Side-chain replacements in a minibinder against IPdc08_01048

The target was the archaeal UPF0201 protein IPdc08_01048.

Target sequence: MKISLKAVIYPTENSEKVSKAVKNIFPDLKLEVEKRKGYSVIKGKAKEIKALEKLYKMLRKEKILDTARNALMRTKQEDKVFFTINKQAAYVGRLNFSVESTLGAIEVEIEDGNIDVFIDWLAPETFEGKEI

Starting binder: MSLEDKIFEIIKKEGYKLFRKIRDIIEEMIANREPGAYAILRIKQGFEKIFLMGVQEYEEAREAQ

Co-folded model of the target and the binder:
């Protein structure tokens, strides 16, 4: 399993707040900051599913499993899925999948040899609002 | 400094201040689960995106001179 994370820090954003937004969802990721011309980029990598444990819990607490599953299924490739997380929501401890209206949201890519098993673990199908 | 450069510097300075301030308020709205928070966020980000693109475009043109 390979977990890759990227978040752009725009000039109108506070770098410490963007970093906190990432850590609120992925507390165990080691983060590096790359400076670019006019902006910065936070990057994170992990190889273990443990790095996603907080995300797993938050999806259930916020009751957004169906939304998350739809996002994963729309982006599924052979061994990979992508999803984006709203930075402003993440900063205050909320989880919101927002693909378009976010200025370079928190971008997450997951690569795994059993990607369908991973999707079912993270965001299983639900029936009447319950995991099945 | 040209009139064009003067107005640009005002727009840049006030724009950064505006978007940073609005961000703080939106964060509070999201934390409080206010139902319009994400709609307001989308509006703010639309203007912010155009603003950032315009600032970058002007600065690149000025560097090329």

Every structure and binding outcome here was computed, with no laboratory measurement behind it.

We began with Asp24→Leu in the binder's first helix, where the aspartate formed a salt bridge with target Lys17. The mutant ranked far worse than the starting design, which remained the incumbent, our best design so far. It could not be placed reliably on the target, plausibly because leucine had no charge to offer the lysine.

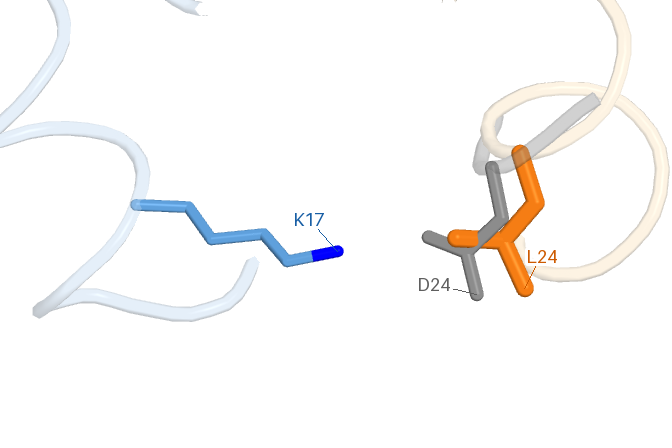
Asp24→Leu is shown with the old side chain in gray, the new one in orange and target Lys17 in blue. Only one of the repeated predictions is pictured each time, with dashes for its possible hydrogen bonds; the text goes by what most predictions agree on, which may be fewer bonds.

Glu63→Lys reversed a charge near the end of the second helix, where the glutamate paired with target Lys37. The replacement was predicted to be harmless but no improvement, so the incumbent stayed. Two positive charges now sat close together, and binder Leu52 picked up a contact with target Leu103. This salt bridge apparently mattered little.

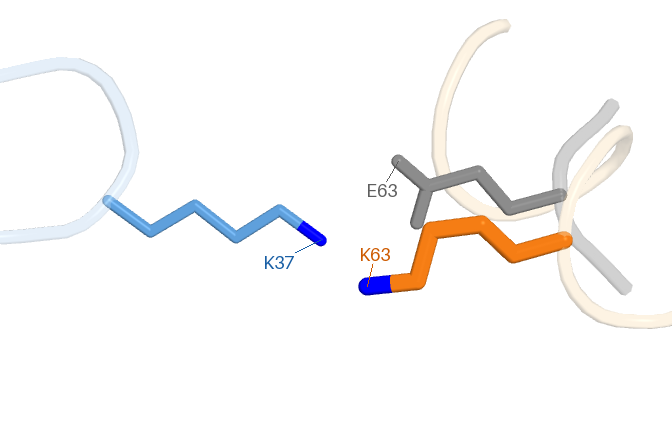
Glu63→Lys is shown beside target Lys37.

Next came Arg20→Glu + Leu52→Lys. In the first helix, Arg20 hydrogen-bonded to the backbone of target Pro11 and rested on Thr12; in the second, Leu52 covered target Tyr10, Pro11 and Thr12. Predicted binding was much weaker, and neither replacement was kept. No convincing complex emerged. Losing the hydrogen bond or pushing a charge onto a largely nonpolar patch could each have been responsible.

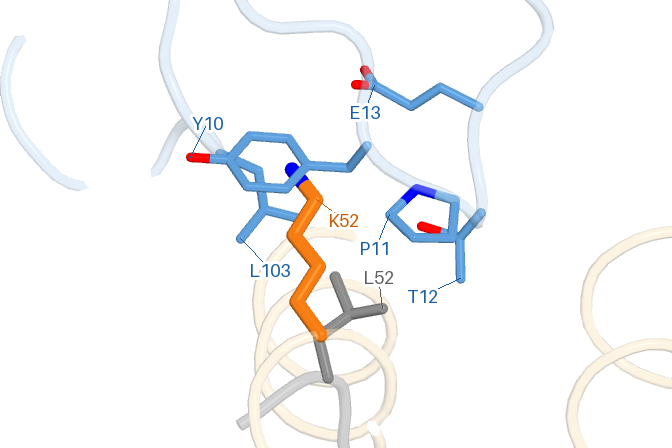
Leu52→Lys is overlaid on the earlier pose, with target Tyr10, Pro11, Thr12, Glu13 and Leu103.

Lys49→Met + Arg62→Lys altered the second helix, where Lys49 lay against target Leu103 and Arg62 had no lasting contact with the target. This mutant outperformed the incumbent in silico and took its place. Met49 reached target Tyr10 and Thr102 as well as Leu103, while Lys62 stayed clear. Binder Glu27 also settled against target Lys17, and binder Glu63 lost its salt bridge. A flexible, uncharged methionine probably suited this patch, although neither replacement was tested alone.

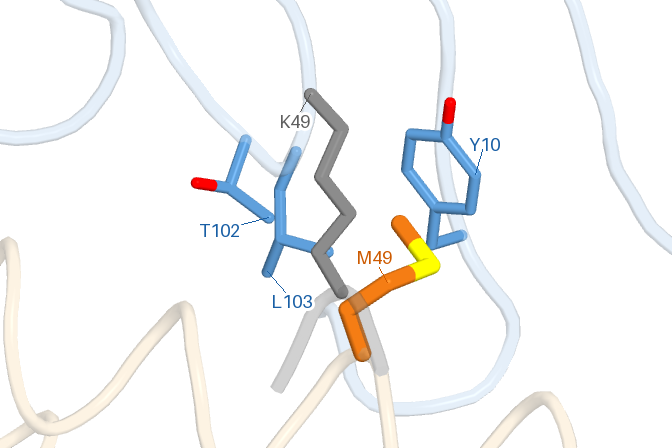
Lys49→Met is shown among target Tyr10, Thr102 and Leu103.

Back in the first helix, Glu27→Phe replaced a residue that touched target Lys17, Tyr91 and Val92 and formed a salt bridge with the lysine. The mutant ranked far worse and was dropped. The ring lay on target Gln88 and Tyr91, and the binder shifted: its Ile30, Met49 and Phe51 parted from target Arg94, Thr102 and Thr12, respectively. In this sequence, the new packing apparently did not repay what was lost.

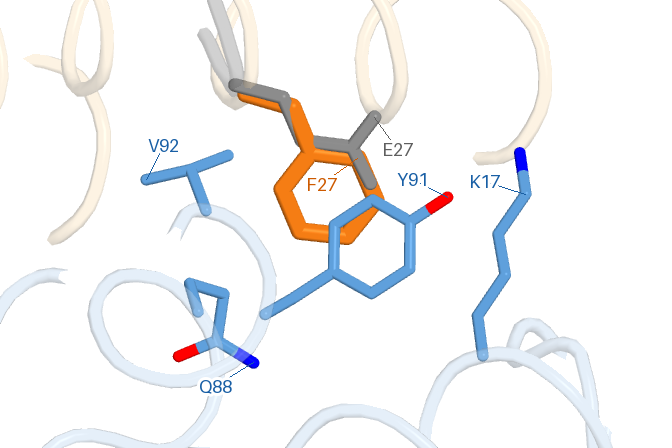
Glu27→Phe is shown with target Lys17, Gln88, Tyr91 and Val92.

Asp24→Pro + Tyr38→Gln involved both helices. Asp24 paired with target Lys17, and Tyr38 leaned on target Ala89 and Asn96. The combination was predicted to be very harmful, leaving the incumbent in place. The bound arrangement became uncertain. Proline removes the charge and tends to break helices, while glutamine lacks tyrosine's broad ring, so either could have contributed.

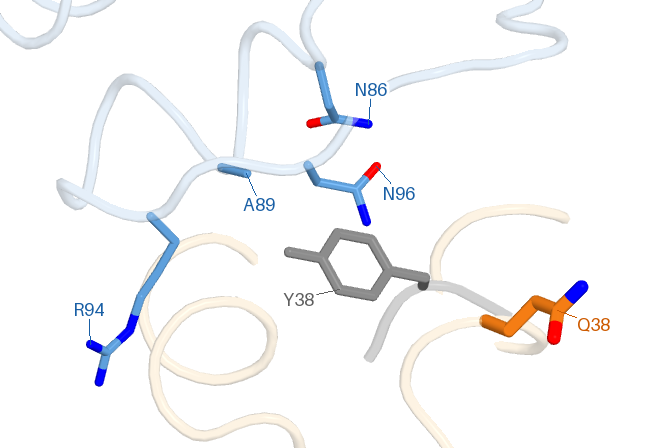
Tyr38→Gln is overlaid on the earlier pose, near target Asn86, Ala89, Arg94 and Asn96.

Asp24→Gly removed the side chain from that same partner of target Lys17. The mutant underperformed the incumbent in silico by a wide margin and had no dependable position on the target. Glycine can loosen a helix, but helix-friendly leucine had also fared poorly here. The missing negative charge was the simplest shared explanation.

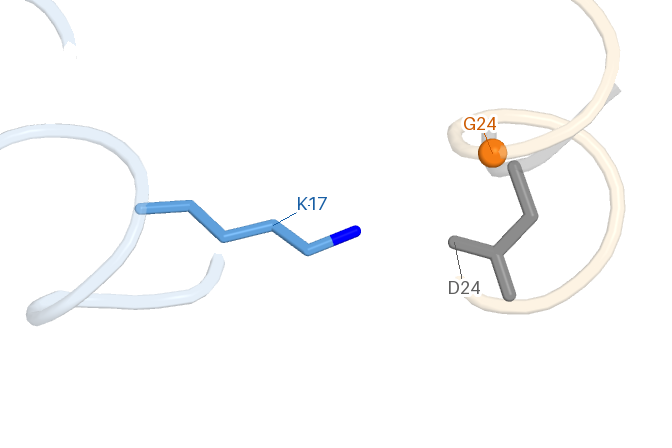
Asp24→Gly is overlaid on the earlier pose, opposite target Lys17.

Then came Ala31→Gln + Glu48→Gln. Late in the first helix, Ala31 touched target Val92 and made a backbone hydrogen bond to target Arg94. In the second, Glu48 hydrogen-bonded to target Thr12 and nestled against both Thr12 and Leu103. Predicted binding was far weaker than the incumbent's, and no trustworthy complex was found. Crowding at position 31 or a weakened hydrogen bond at 48 might have explained it.

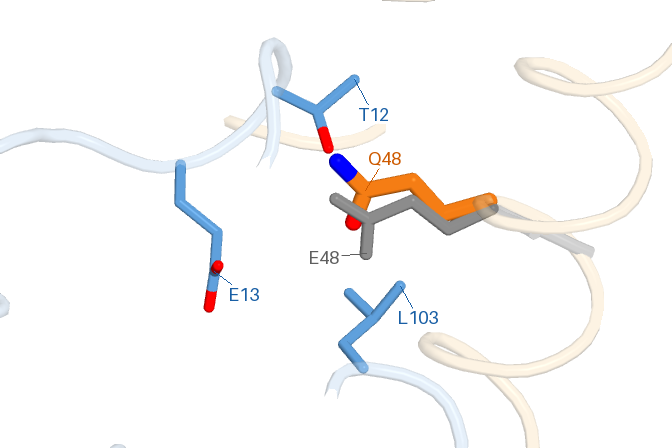
Glu48→Gln is overlaid on the earlier pose, with target Thr12, Glu13 and Leu103.

Tyr16→Gln + Glu27→Phe took one ring out of the first helix and put another in. Tyr16 had rested on target Pro11 and Thr12, while Glu27 had paired with target Lys17 and touched Tyr91 and Val92. The mutant ranked far worse and was set aside. Its placement was too uncertain to read contacts from, so the cost could not be assigned to either replacement.

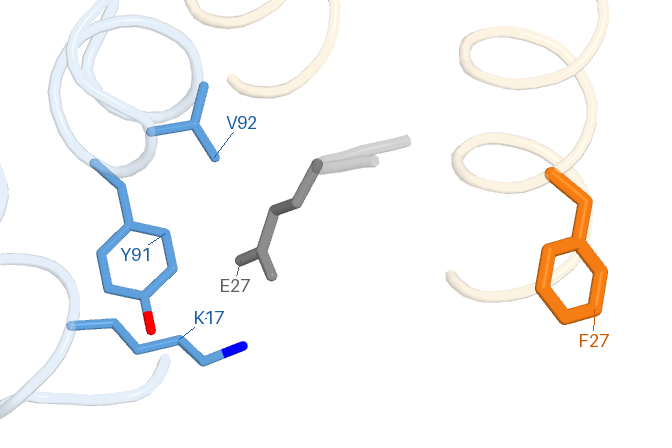
Glu27→Phe is overlaid on the earlier pose, beside target Lys17, Tyr91 and Val92.

Arg23→Asp reversed a charge in the first helix. The arginine hydrogen-bonded to the backbone of target Thr12 and sat near the positive charge of target Lys17. Predicted binding was stronger, and this mutant became the incumbent. Asp23 only grazed the threonine, but binder Arg20 gained hydrogen bonds to the backbone of target Pro11 and Thr12. Binder Glu63 recovered its salt bridge with target Lys37, while binder Gln45 lost a hydrogen bond to target Gln88. Relieving the repulsion near Lys17 probably helped, especially with another arginine taking over the backbone contact.

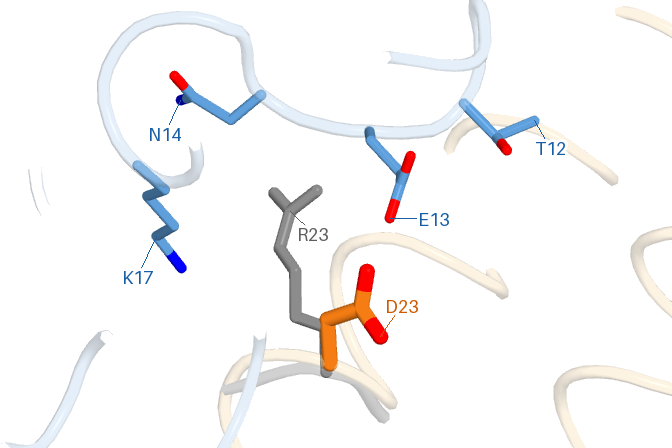
Arg23→Asp is shown with target Thr12, Glu13, Asn14 and Lys17.

Glu48→Gln + Gln56→Glu moved a negative charge along the second helix. Glu48 hydrogen-bonded to target Thr12 and touched both it and Leu103, whereas Gln56 had no regular partner on the target. In silico, the mutant greatly underperformed the incumbent. Gln48 kept the hydrogen bond and the leucine contact but no longer fitted closely against the threonine, and Glu56 remained unengaged. Position 48 was the likelier cause, though this pair could not establish that.

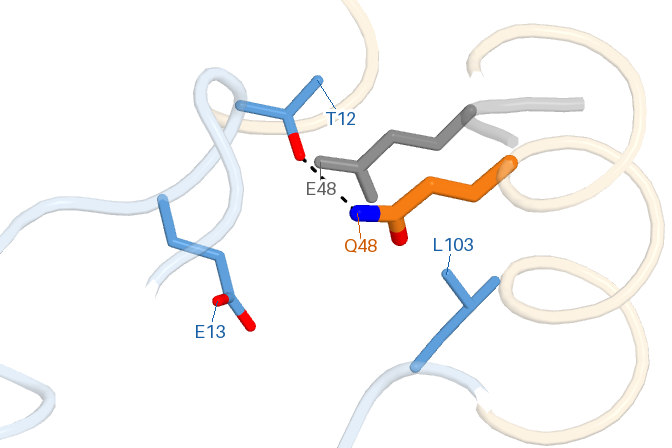
Glu48→Gln is shown with target Thr12, Glu13 and Leu103.

Glu27→Phe was then made in the binder carrying Asp23, again replacing the glutamate that bridged to target Lys17 and touched Tyr91 and Val92. It was predicted to be very harmful and was not kept. This time no binding arrangement could be trusted, so there were no new contacts to explain the result.

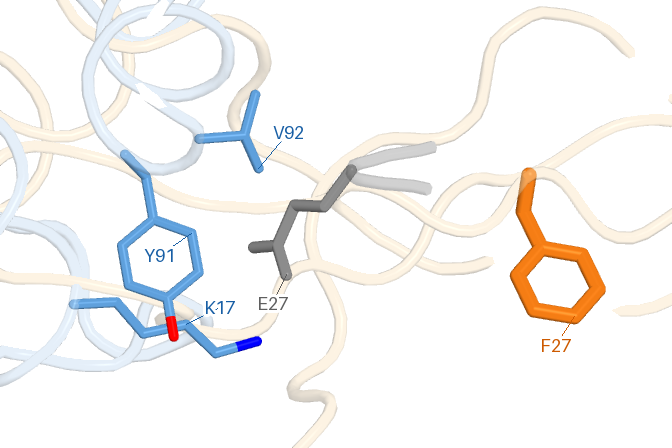
Glu27→Phe is overlaid on the earlier pose, with target Lys17, Tyr91 and Val92.

Glu48→Gln by itself neutralized the side chain that hydrogen-bonded to target Thr12 and lay against Leu103. The mutant ranked far worse than the incumbent. Gln48 retained the hydrogen bond and the leucine contact but lost its packing against the threonine. Binder Glu27 and Met49 also lost packing against target Lys17 and Tyr10, respectively. Since glutamine is nearly the same shape as glutamate, charge was the likely difference: a carboxylate generally accepts a stronger hydrogen bond than an amide does.

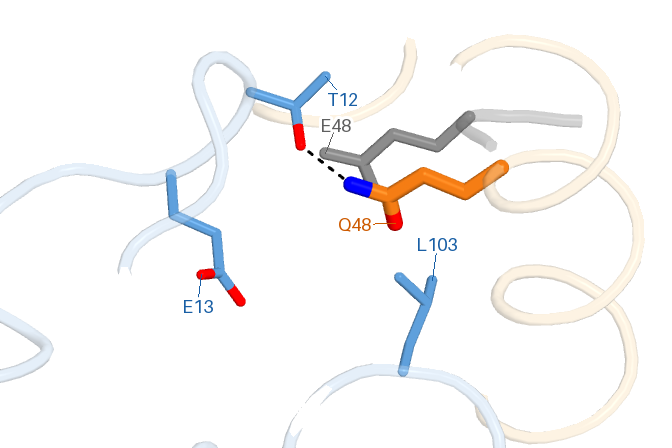
Glu48→Gln is shown beside target Thr12, Glu13 and Leu103.

Leu41→Thr changed a second-helix residue that rested against target Gln88. Predicted binding was much weaker, so leucine stayed. The threonine scarcely reached the glutamine. Its shorter side chain probably left a gap, and its branching close to the backbone may have suited the helix less well.

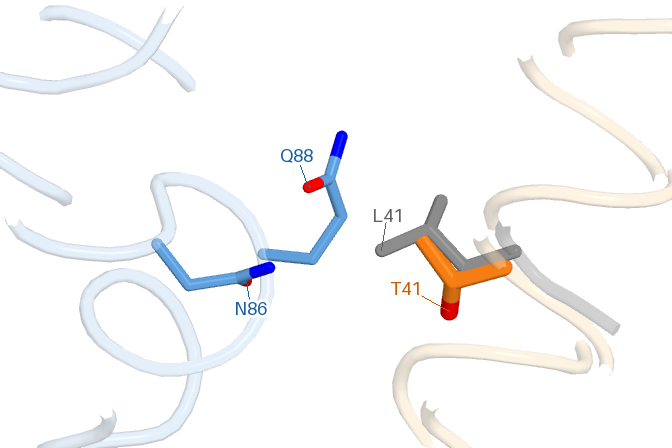
Leu41→Thr is shown near target Asn86 and Gln88.

The next mutant was Glu27→Phe + Ala64→Lys. Glu27 still bridged to target Lys17 and touched Tyr91 and Val92, while Ala64, at the end of the second helix, made no persistent target contact. The pair ranked better and became the incumbent. Phe27 lay against target Lys17, Gln88 and Tyr91. Binder Arg20 gave up its hydrogen bond to the backbone of target Thr12, and Met49 its contact with target Tyr10. Recall that Phe27 alone had ranked far worse in this very background. Adding Lys64 therefore made the difference, yet it had no stable partner on the target, and the contacts did not explain its effect.

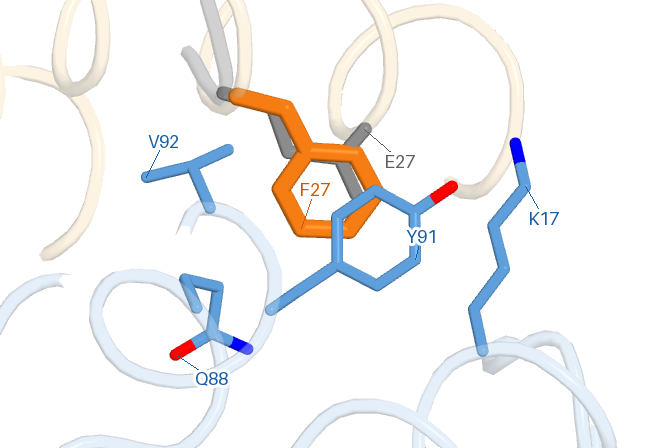
Glu27→Phe is shown among target Lys17, Gln88, Tyr91 and Val92.

Glu48→Gln was applied to this new incumbent, in which the glutamate still hydrogen-bonded to target Thr12 and touched both it and Leu103. The mutant underperformed heavily in silico and was discarded. Gln48 preserved the interactions with the threonine but lost the leucine. Once more, a neutral hydrogen-bonding group seemed insufficient.

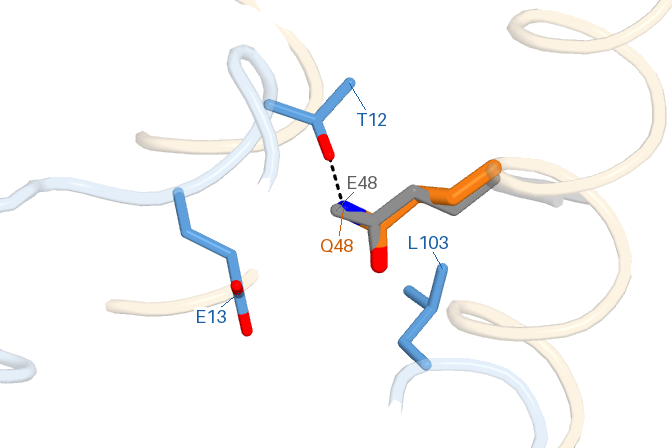
Glu48→Gln is shown alongside target Thr12, Glu13 and Leu103.

Tyr16→Arg + Arg20→Tyr swapped residues a turn apart in the first helix. Tyr16 covered target Pro11 and Thr12, while Arg20 hydrogen-bonded to the backbone of target Pro11 and touched Thr12 and Glu13. Predicted binding was weaker, and the incumbent held. Arg16 took over the bond to the proline, and Tyr20 lay on target Thr12 and Glu13, hydrogen-bonding to the latter's backbone. These bonds apparently did not make up for the packing lost at position 16, though the two effects were not separated.

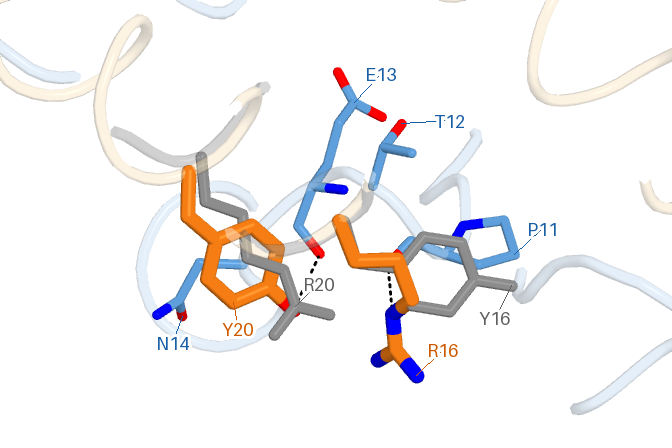
Tyr16→Arg + Arg20→Tyr is shown with target Pro11, Thr12, Glu13 and Asn14.

Ala39→Glu + Glu48→Gln relocated a charge within the second helix. Ala39 had no consistent target contact, and Glu48 had its familiar hydrogen bond to target Thr12 and packing against Thr12 and Leu103. The mutant ranked far worse and was not carried forward. Glu39 found no partner and Gln48 kept all the old interactions, so the contacts gave no explanation. The result did fit a need for negative charge at position 48 itself.

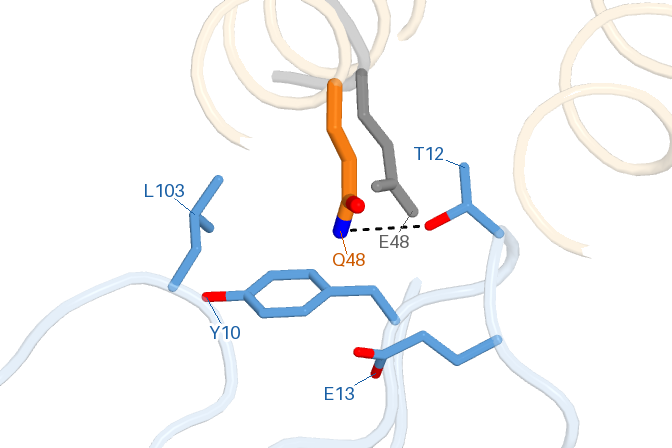
Glu48→Gln is shown with target Tyr10, Thr12, Glu13 and Leu103.

The best design overall carried Arg23→Asp + Glu27→Phe + Lys49→Met + Arg62→Lys + Ala64→Lys. It ranked far better than the starting binder, and its interface was predicted with confidence.

Final binder: MSLEDKIFEIIKKEGYKLFRKIDDIIFEMIANREPGAYAILRIKQGFEMIFLMGVQEYEEAKEKQ

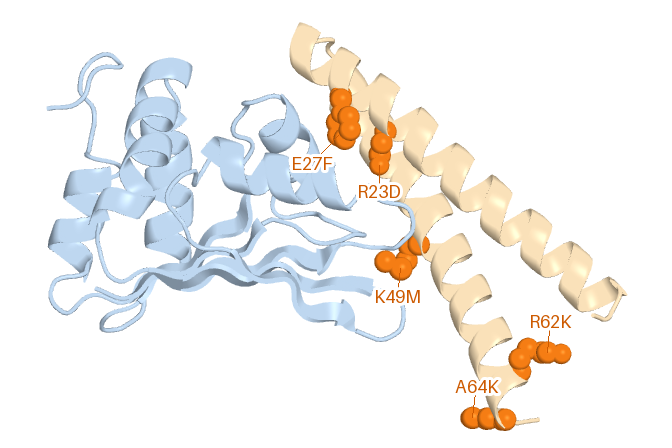
The whole final complex is shown with the target in pale blue, the binder in pale orange and side chains that differ from the start as orange spheres.

So what did this target want from a binder? The predictions favored surrounding its Tyr10 to Glu13 loop with large aromatic or nonpolar side chains, here binder Tyr16, Phe19, Phe51 and Leu52, while Arg20 hydrogen-bonded to the loop's backbone. The most repeated preference was for glutamate at binder position 48, facing target Thr12. Nearby, methionine at 49 appeared to suit target Thr102 and Leu103, though it arrived together with Lys62.

Around target Lys17, the predictions favored aspartate at binder positions 23 and 24. Across the target's Gln88 to Asn96 surface, the modelled packing came from binder Phe27, Ile30, Ala31, Tyr38 and Leu41. Phenylalanine at 27 was favored only in the company of Lys64; otherwise glutamate ranked far better.

The things to avoid, by these predictions, were neutralizing binder Asp24 or Glu48, placing a positive charge at 23, and shortening Leu41 to threonine. Salt bridges were not equally valuable: giving up the one from Asp24 to target Lys17 was consistently costly in silico, while the one from Glu63 to target Lys37 appeared dispensable.